A tryptophan on a loop, with several histidines nearby, marks this site on 6-carboxy-5,6,7,8-tetrahydropterin synthase from Actinomycetes.

The target sequence: MFEITKEFRFEGGHWLNGLPEGHKCARPHGHSYRVRVMLASPELDAAGFVVDFGDLAPVGTMLKARLDHQTVNDVLDQPSSELLAQWIFQQCQEVLPPAVAALVTQVAVSETASTWVRYRRQHHPDGSL

The starting design, a 70-residue minibinder: QRRRRRYTREEMAEIVERNARRLRRRYGGRDSAAARRLERIIEGMAYAIESGDDDQFDLFADMFNRAMAR

Predicted structure:
Amino acid sequence: MFEITKEFRFEGGHWLNGLPEGHKCARPHGHSYRVRVMLASPELDAAGFVVDFGDLAPVGTMLKARLDHQTVNDVLDQPSSELLAQWIFQQCQEVLPPAVAALVTQVAVSETASTWVRYRRQHHPDGSL
Amino acid sequence: QRRRRRYTREEMAEIVERNARRLRRRYGGRDSAAARRLERIIEGMAYAIESGDDDQFDLFADMFNRAMAR
């Protein structure tokens, strides 16, 4: 099994809902987000790649259009890094060609220098994601 | 070494007030999800002034302008 990762970045703001009054996370604040999209395949193409990293450019375009210098609250009612990772995984399925999207196994999100949240491809009982 | 501030606190407060007026003119005081998000962005600028965080202020000011440009 071969695995590859591409990292993307955007600047965004968010606030969390349903927290006690005065909680730090209830206040709007911004982060330099890092996003890692991870792909895996047991096979390589003729050039010896899982995919060409250039084929992942639509993810960067989507992040710029939807999140960069915008609020994560525009796309999520509760914009925790966990739900953001899940949302970005879903967006990868929409913006990448189906053959490339099928190889995406994980999305990781970081809003700090040292902390990461990861959403992994799910296997539902009915075969849905 | 201290980095020179981009705006004074008075200038930042004027930007916040101007943006609050722009929001009111666009929505006329109507309550909507878009108007509420813009109010939260203005709050983000105000918190950045309170904490002295110029990078946060710049980010939230840019976010406001991008949202208003739509």

All interfaces here are computer models, and the effects on binding are predicted from them rather than measured.

The binder's second helix lies against that tryptophan, Trp15, and the target's Pro28, while its third helix runs past the target's Gly30 and His69. Substitutions always refer to the binder, and the residues they touch belong to the target.

## Variant 1

R37N, R66H and R70H replace three arginines. Arg37 rests against Trp15 and Asn73, Arg66 meets His69 and the Asp68 backbone, and Arg37 and Arg70 both form salt bridges with Asp74. Predicted affinity falls sharply from the start. Asn37 still reaches Trp15 and hydrogen-bonds to Asp74, but neither histidine engages much. Losing positive charge beside the target's aspartates probably contributes.

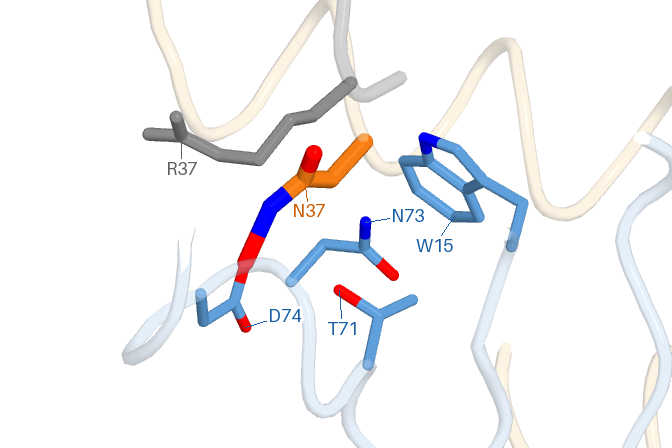
R37N beside target Trp15 and Asp74, with the old side chain gray, the new one orange and target residues blue. Here and below, any dashes link polar atoms that lie close in one sampled model; a bond that most other predictions lack is treated as absent in the text.

## Variant 2

R37Y and R70I replace both partners of Asp74, while E43W enlarges a glutamate that grazes Pro28. The set is predicted to impair binding severely. No reliable placement emerges, so the missing salt bridges are only a suspected cause.

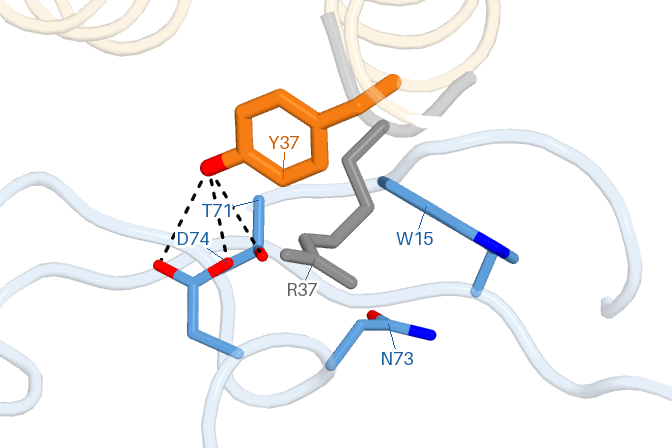
R37Y near target Trp15, Asn73 and Asp74.

## Variant 3

E43D and E50F alter glutamates that skim Pro28 and Arg27, respectively, and R70Q neutralizes a partner of Asp74. Predicted affinity drops far below the start. Asp43 settles against Pro28, but Phe50 and Gln70 of the binder find no lasting contact. The lost salt bridge is a plausible reason, though it is not tested alone.

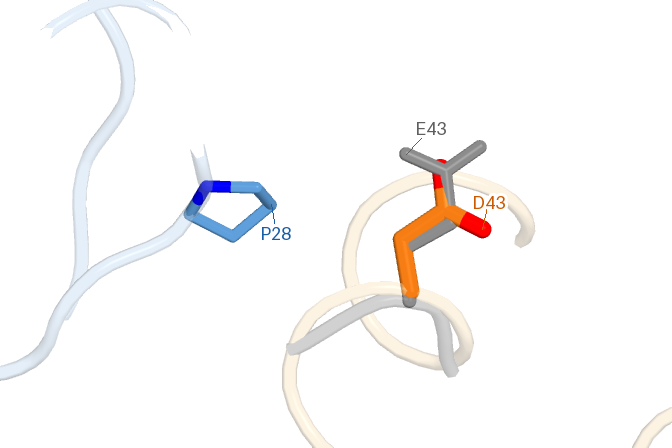
E43D beside target Pro28.

## Variant 4

R37Y replaces the arginine at Trp15 and Asp74, F60Y adds a hydroxyl to the ring on Pro28 and His29, and M63W enlarges a methionine lying against Gly13 and His69 through Thr71. Predicted affinity falls steeply. The model cannot settle on an arrangement, perhaps because the added bulk crowds the interface.

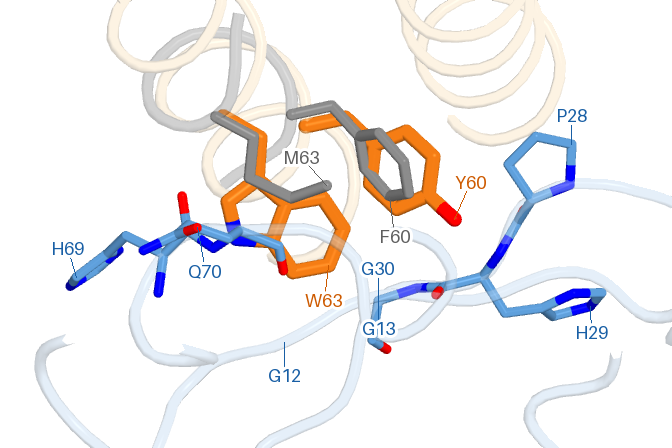
M63W and F60Y among target Gly13, Pro28, His29 and His69.

## Variant 5

R37T, F60W and M63I change the same residues: the arginine at Trp15 and Asp74, the phenylalanine on Pro28 and His29, and the methionine spanning Gly13 and Thr71. Together they are predicted to improve binding, and all three carry forward as the running best.

Trp60 keeps the phenylalanine's partners and adds Gly13, Trp15 and Thr71. Ile63 withdraws to His69 and Gln70, while Thr37 only brushes Trp15 and Asp74. The larger indole seems to take over surface that the methionine vacates, although no substitution can be credited alone. Evidently the salt bridge from position 37 is dispensable in this combination.

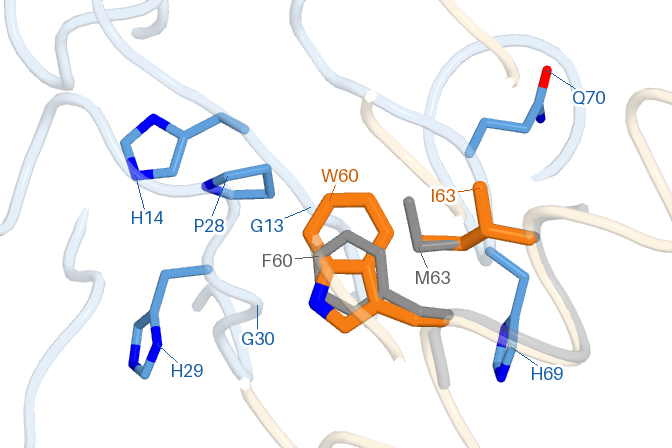
F60W and M63I with target Gly13, Pro28, His29 and His69.

## Variant 6

T37Y enlarges the lightly engaged threonine, L59F replaces a leucine against Glu11, Gly30 and His69, and I63L reshapes the side chain on His69 and Gln70. Predicted affinity falls far below the running best.

Tyr37 lies on Trp15 and hydrogen-bonds to Thr71 and Asp74, and Phe59 trades Gly30 for Gly12 and Gly13. However, Leu63 loosens, and the binder's Ile41, Asp62 and Arg70 lose their holds on Thr71, His69 and Asp74, respectively. The new rings appear to gain contacts at their neighbors' expense.

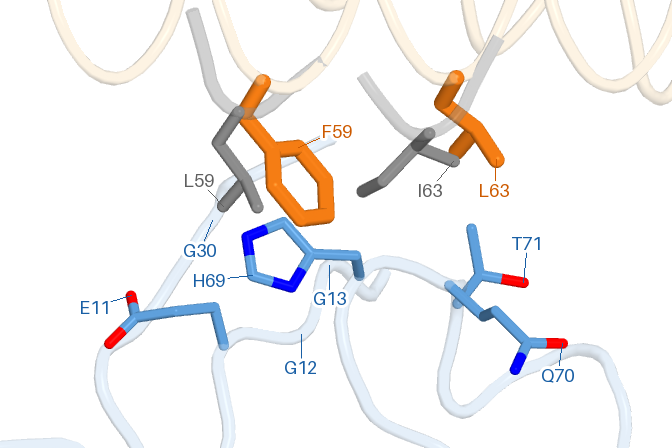
L59F and I63L near target Glu11, Gly13, Gly30 and His69.

## Variant 7

T37I changes the threonine near Trp15, L59G removes the side chain against Glu11, Gly30 and His69, and R66L replaces an arginine on His69. This is predicted to impair binding greatly, and the binder's position becomes uncertain. Glycine could both leave a gap and destabilize the third helix.

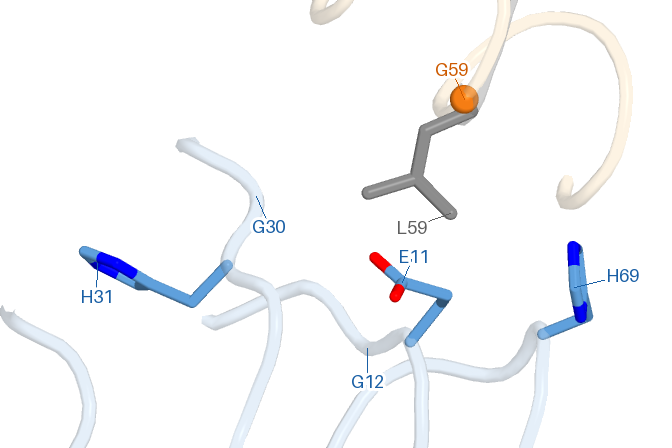
L59G beside target Glu11, Gly30 and His69.

## Variant 8

E43F puts a ring at the fringe of Pro28, L59M unbranches the leucine at Gly30, and I63F enlarges the isoleucine on His69 and Gln70. Predicted affinity falls heavily. There is no dependable complex to inspect, but as in variant 4, an aromatic at 63 may be too bulky.

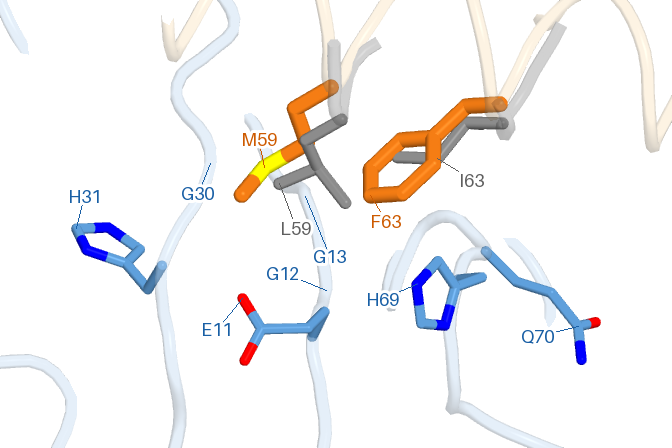
I63F and L59M with target Glu11, Gly30, His69 and Gln70.

## Variant 9

W60D swaps the indole spanning Trp15 and Pro28 for an acid, while I63V and R66D alter two residues on His69. Predicted affinity plunges, and the binder docks differently. Asp60 hardly reaches His29 and Gly30, Val63 moves to Gly30 and His31, and Asp66 hydrogen-bonds to Ser32 while sitting near the like-charged Glu11. A small carboxylate presumably cannot replace the indole's broad nonpolar face.

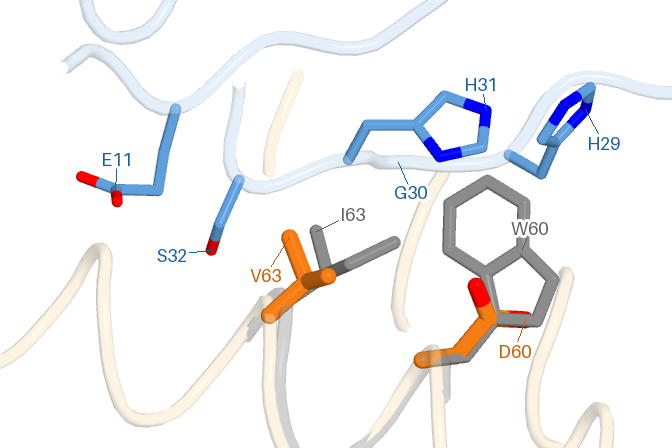
W60D and I63V with target His29, Gly30 and His31.

## Variant 10

G44L adds a side chain where glycine just meets Pro28, and D62A and R66F replace residues leaning on His69. The combination is predicted to impair binding strongly. Without a trustworthy placement the cause stays open, though leucine may lack room at 44.

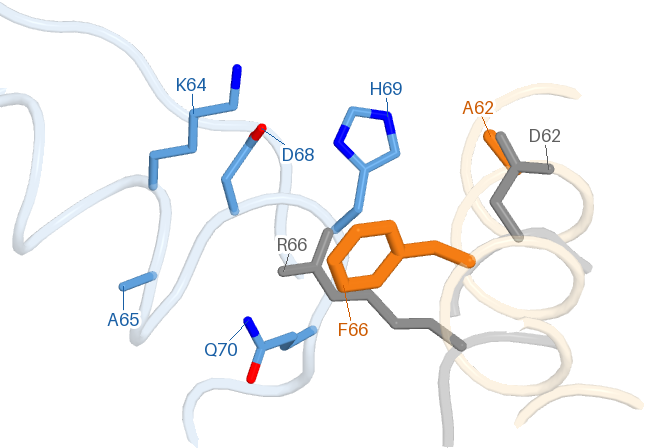
R66F and D62A near target Asp68, His69 and Gln70.

## Variant 11

Y47N removes the ring against Arg27 and Pro28, E50L replaces the glutamate skimming Arg27, and R66L replaces the arginine on His69. Predicted affinity falls a long way. Asn47 scarcely reaches the tyrosine's partners, Leu50 has no stable contact, and Leu66 shifts to Gln70. Lost aromatic packing and lost charges could both matter.

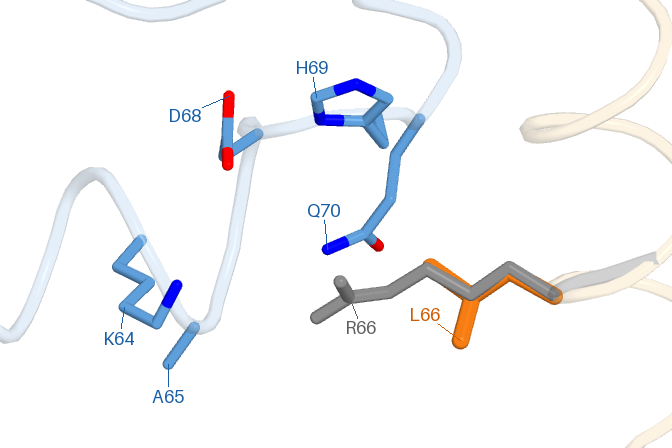
R66L beside target Asp68, His69 and Gln70.

## Variant 12

A20Q and A46Q replace alanines in the first and second helices that make no consistent target contact, and R66K changes the arginine on His69. Predicted affinity rises, and all three join the running best.

Lys66 keeps His69, adds Gln70 and hydrogen-bonds to the Asp68 backbone, as arginine did in the starting design. Its slimmer, still positive side chain may fit this loop better. Neither glutamine engages the target, but an indirect contribution cannot be excluded.

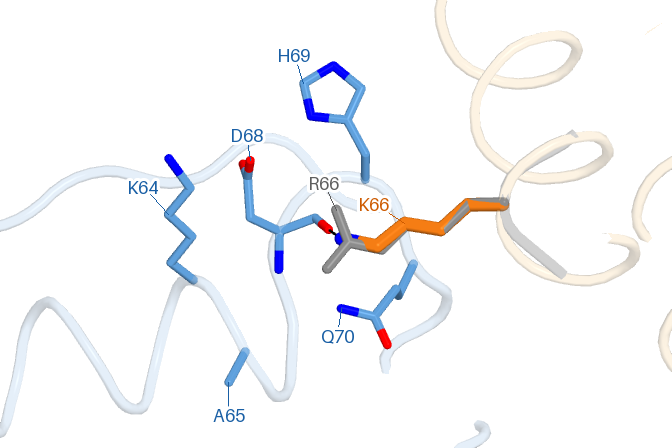
R66K beside target Asp68, His69 and Gln70.

## Variant 13

E14A, V16T and R24L alter first-helix residues with no regular target partner. Predicted affinity is essentially unchanged, and the substitutions are not kept. The new side chains also stay off the interface, which probably explains the tolerance.

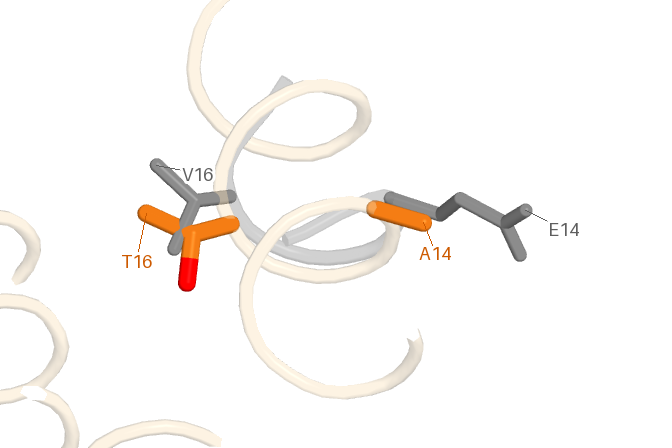
E14A and V16T, with no target residue close enough to draw.

## Variant 14

E43D shortens the glutamate near Pro28, L59N makes the contact with Gly30 and His69 polar, and W60E replaces the indole against Trp15 and Pro28. These are predicted to impair binding severely. No clear docking results, plausibly because two central hydrophobic side chains give way to groups that prefer water.

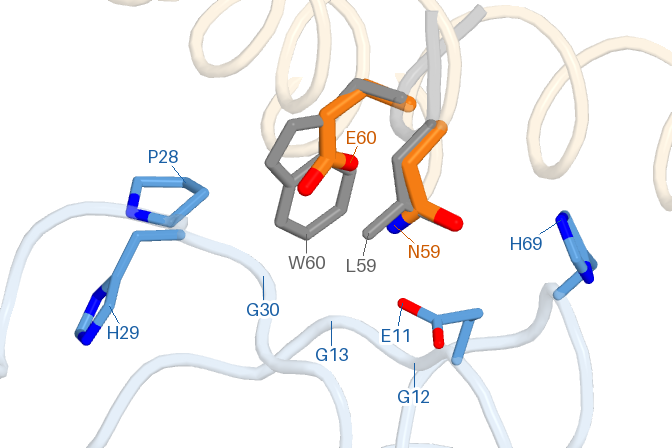
W60E and L59N with target Glu11, Pro28, His29 and His69.

## Variant 15

E14A and V16I lie off the interface, whereas R40K replaces an arginine that rests on Trp15 and Pro28 and hydrogen-bonds to the Ala26 backbone. Predicted affinity holds about level, so the running best stands. Lys40 reproduces those contacts, suggesting that either long, positive side chain serves.

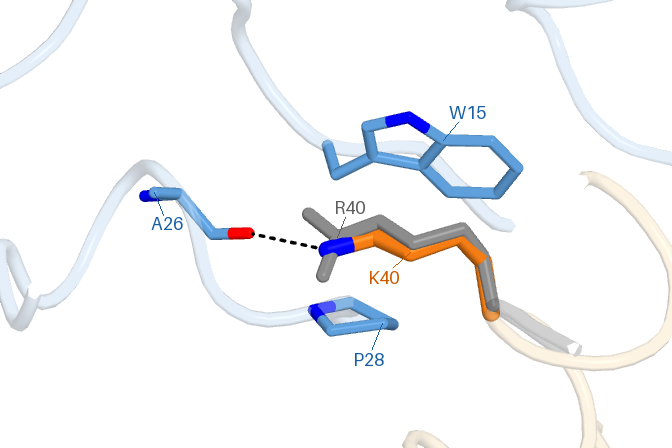
R40K with target Trp15, Ala26 and Pro28.

## Variant 16

Q56R replaces the glutamine hydrogen-bonded to the Gly30 backbone, L59I moves the branch point of the leucine beside it, and K66Y replaces the lysine along Asp68 through Gln70. Predicted affinity falls sharply. The modelled arrangement is too uncertain to interpret, although both hydrogen bonds to the target backbone may be at risk.

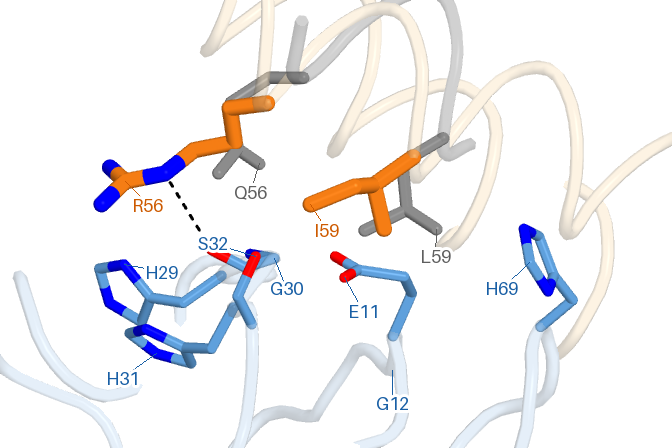
L59I and Q56R near target Glu11, His29, Gly30 and His69.

## Variant 17

I41K puts a charge where isoleucine touches Thr71, G44V adds bulk near Pro28, and L59A trims the leucine against Glu11, Gly30 and His69. The set is predicted to impair binding greatly, and the binder finds no well-defined position. Crowding along the second helix and lost packing along the third are both possible.

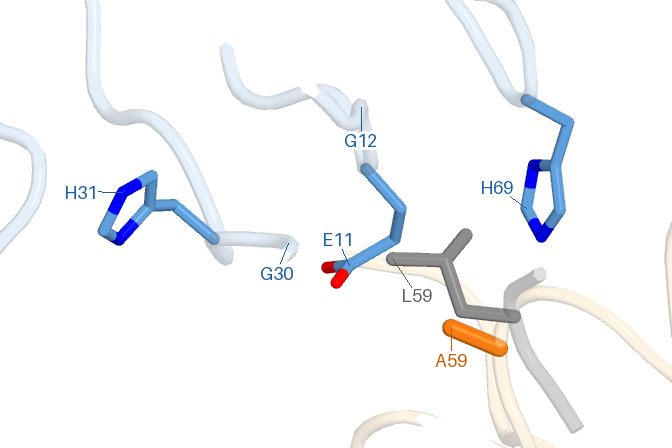
L59A with target Glu11, Gly30 and His69.

## What the target wants

The overall best is variant 12, carrying A20Q, R37T, A46Q, F60W, M63I and R66K. Its interface is modelled with confidence, and its predicted affinity is far above the start.

Its sequence: QRRRRRYTREEMAEIVERNQRRLRRRYGGRDSAAARTLERIIEGMQYAIESGDDDQFDLWADIFNKAMAR

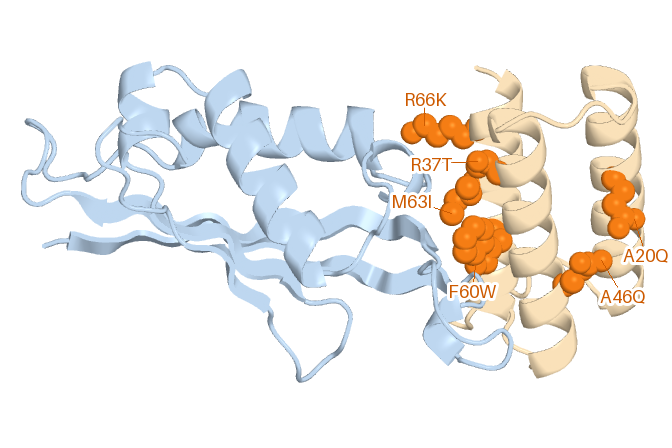
The whole final complex, with the target pale blue, the binder pale orange and side chains that differ from the start as orange spheres.

The predictions favor a hydrophobic center on the binder's third helix: tryptophan at 60 reaching the target's Trp15 and Pro28, flanked by leucine at 59 and isoleucine at 63 against His69. On the second helix, they favor keeping Ile41 against Thr71 and Tyr47 against Arg27 and Pro28.

Around that center, the preferred binder offers hydrogen bonds to the target backbone, from arginine or lysine at 40 to Ala26, glutamine at 56 to Gly30, and lysine at 66 to Asp68. It also keeps Asp62 against His69 and Arg70 paired with Asp74.

Because substitutions came in groups, the warnings are provisional. The predictions argue against acids at 60, aromatics at 37 or 63, added bulk at 44, replacing Leu59, and removing the positive charge at 66 or 70.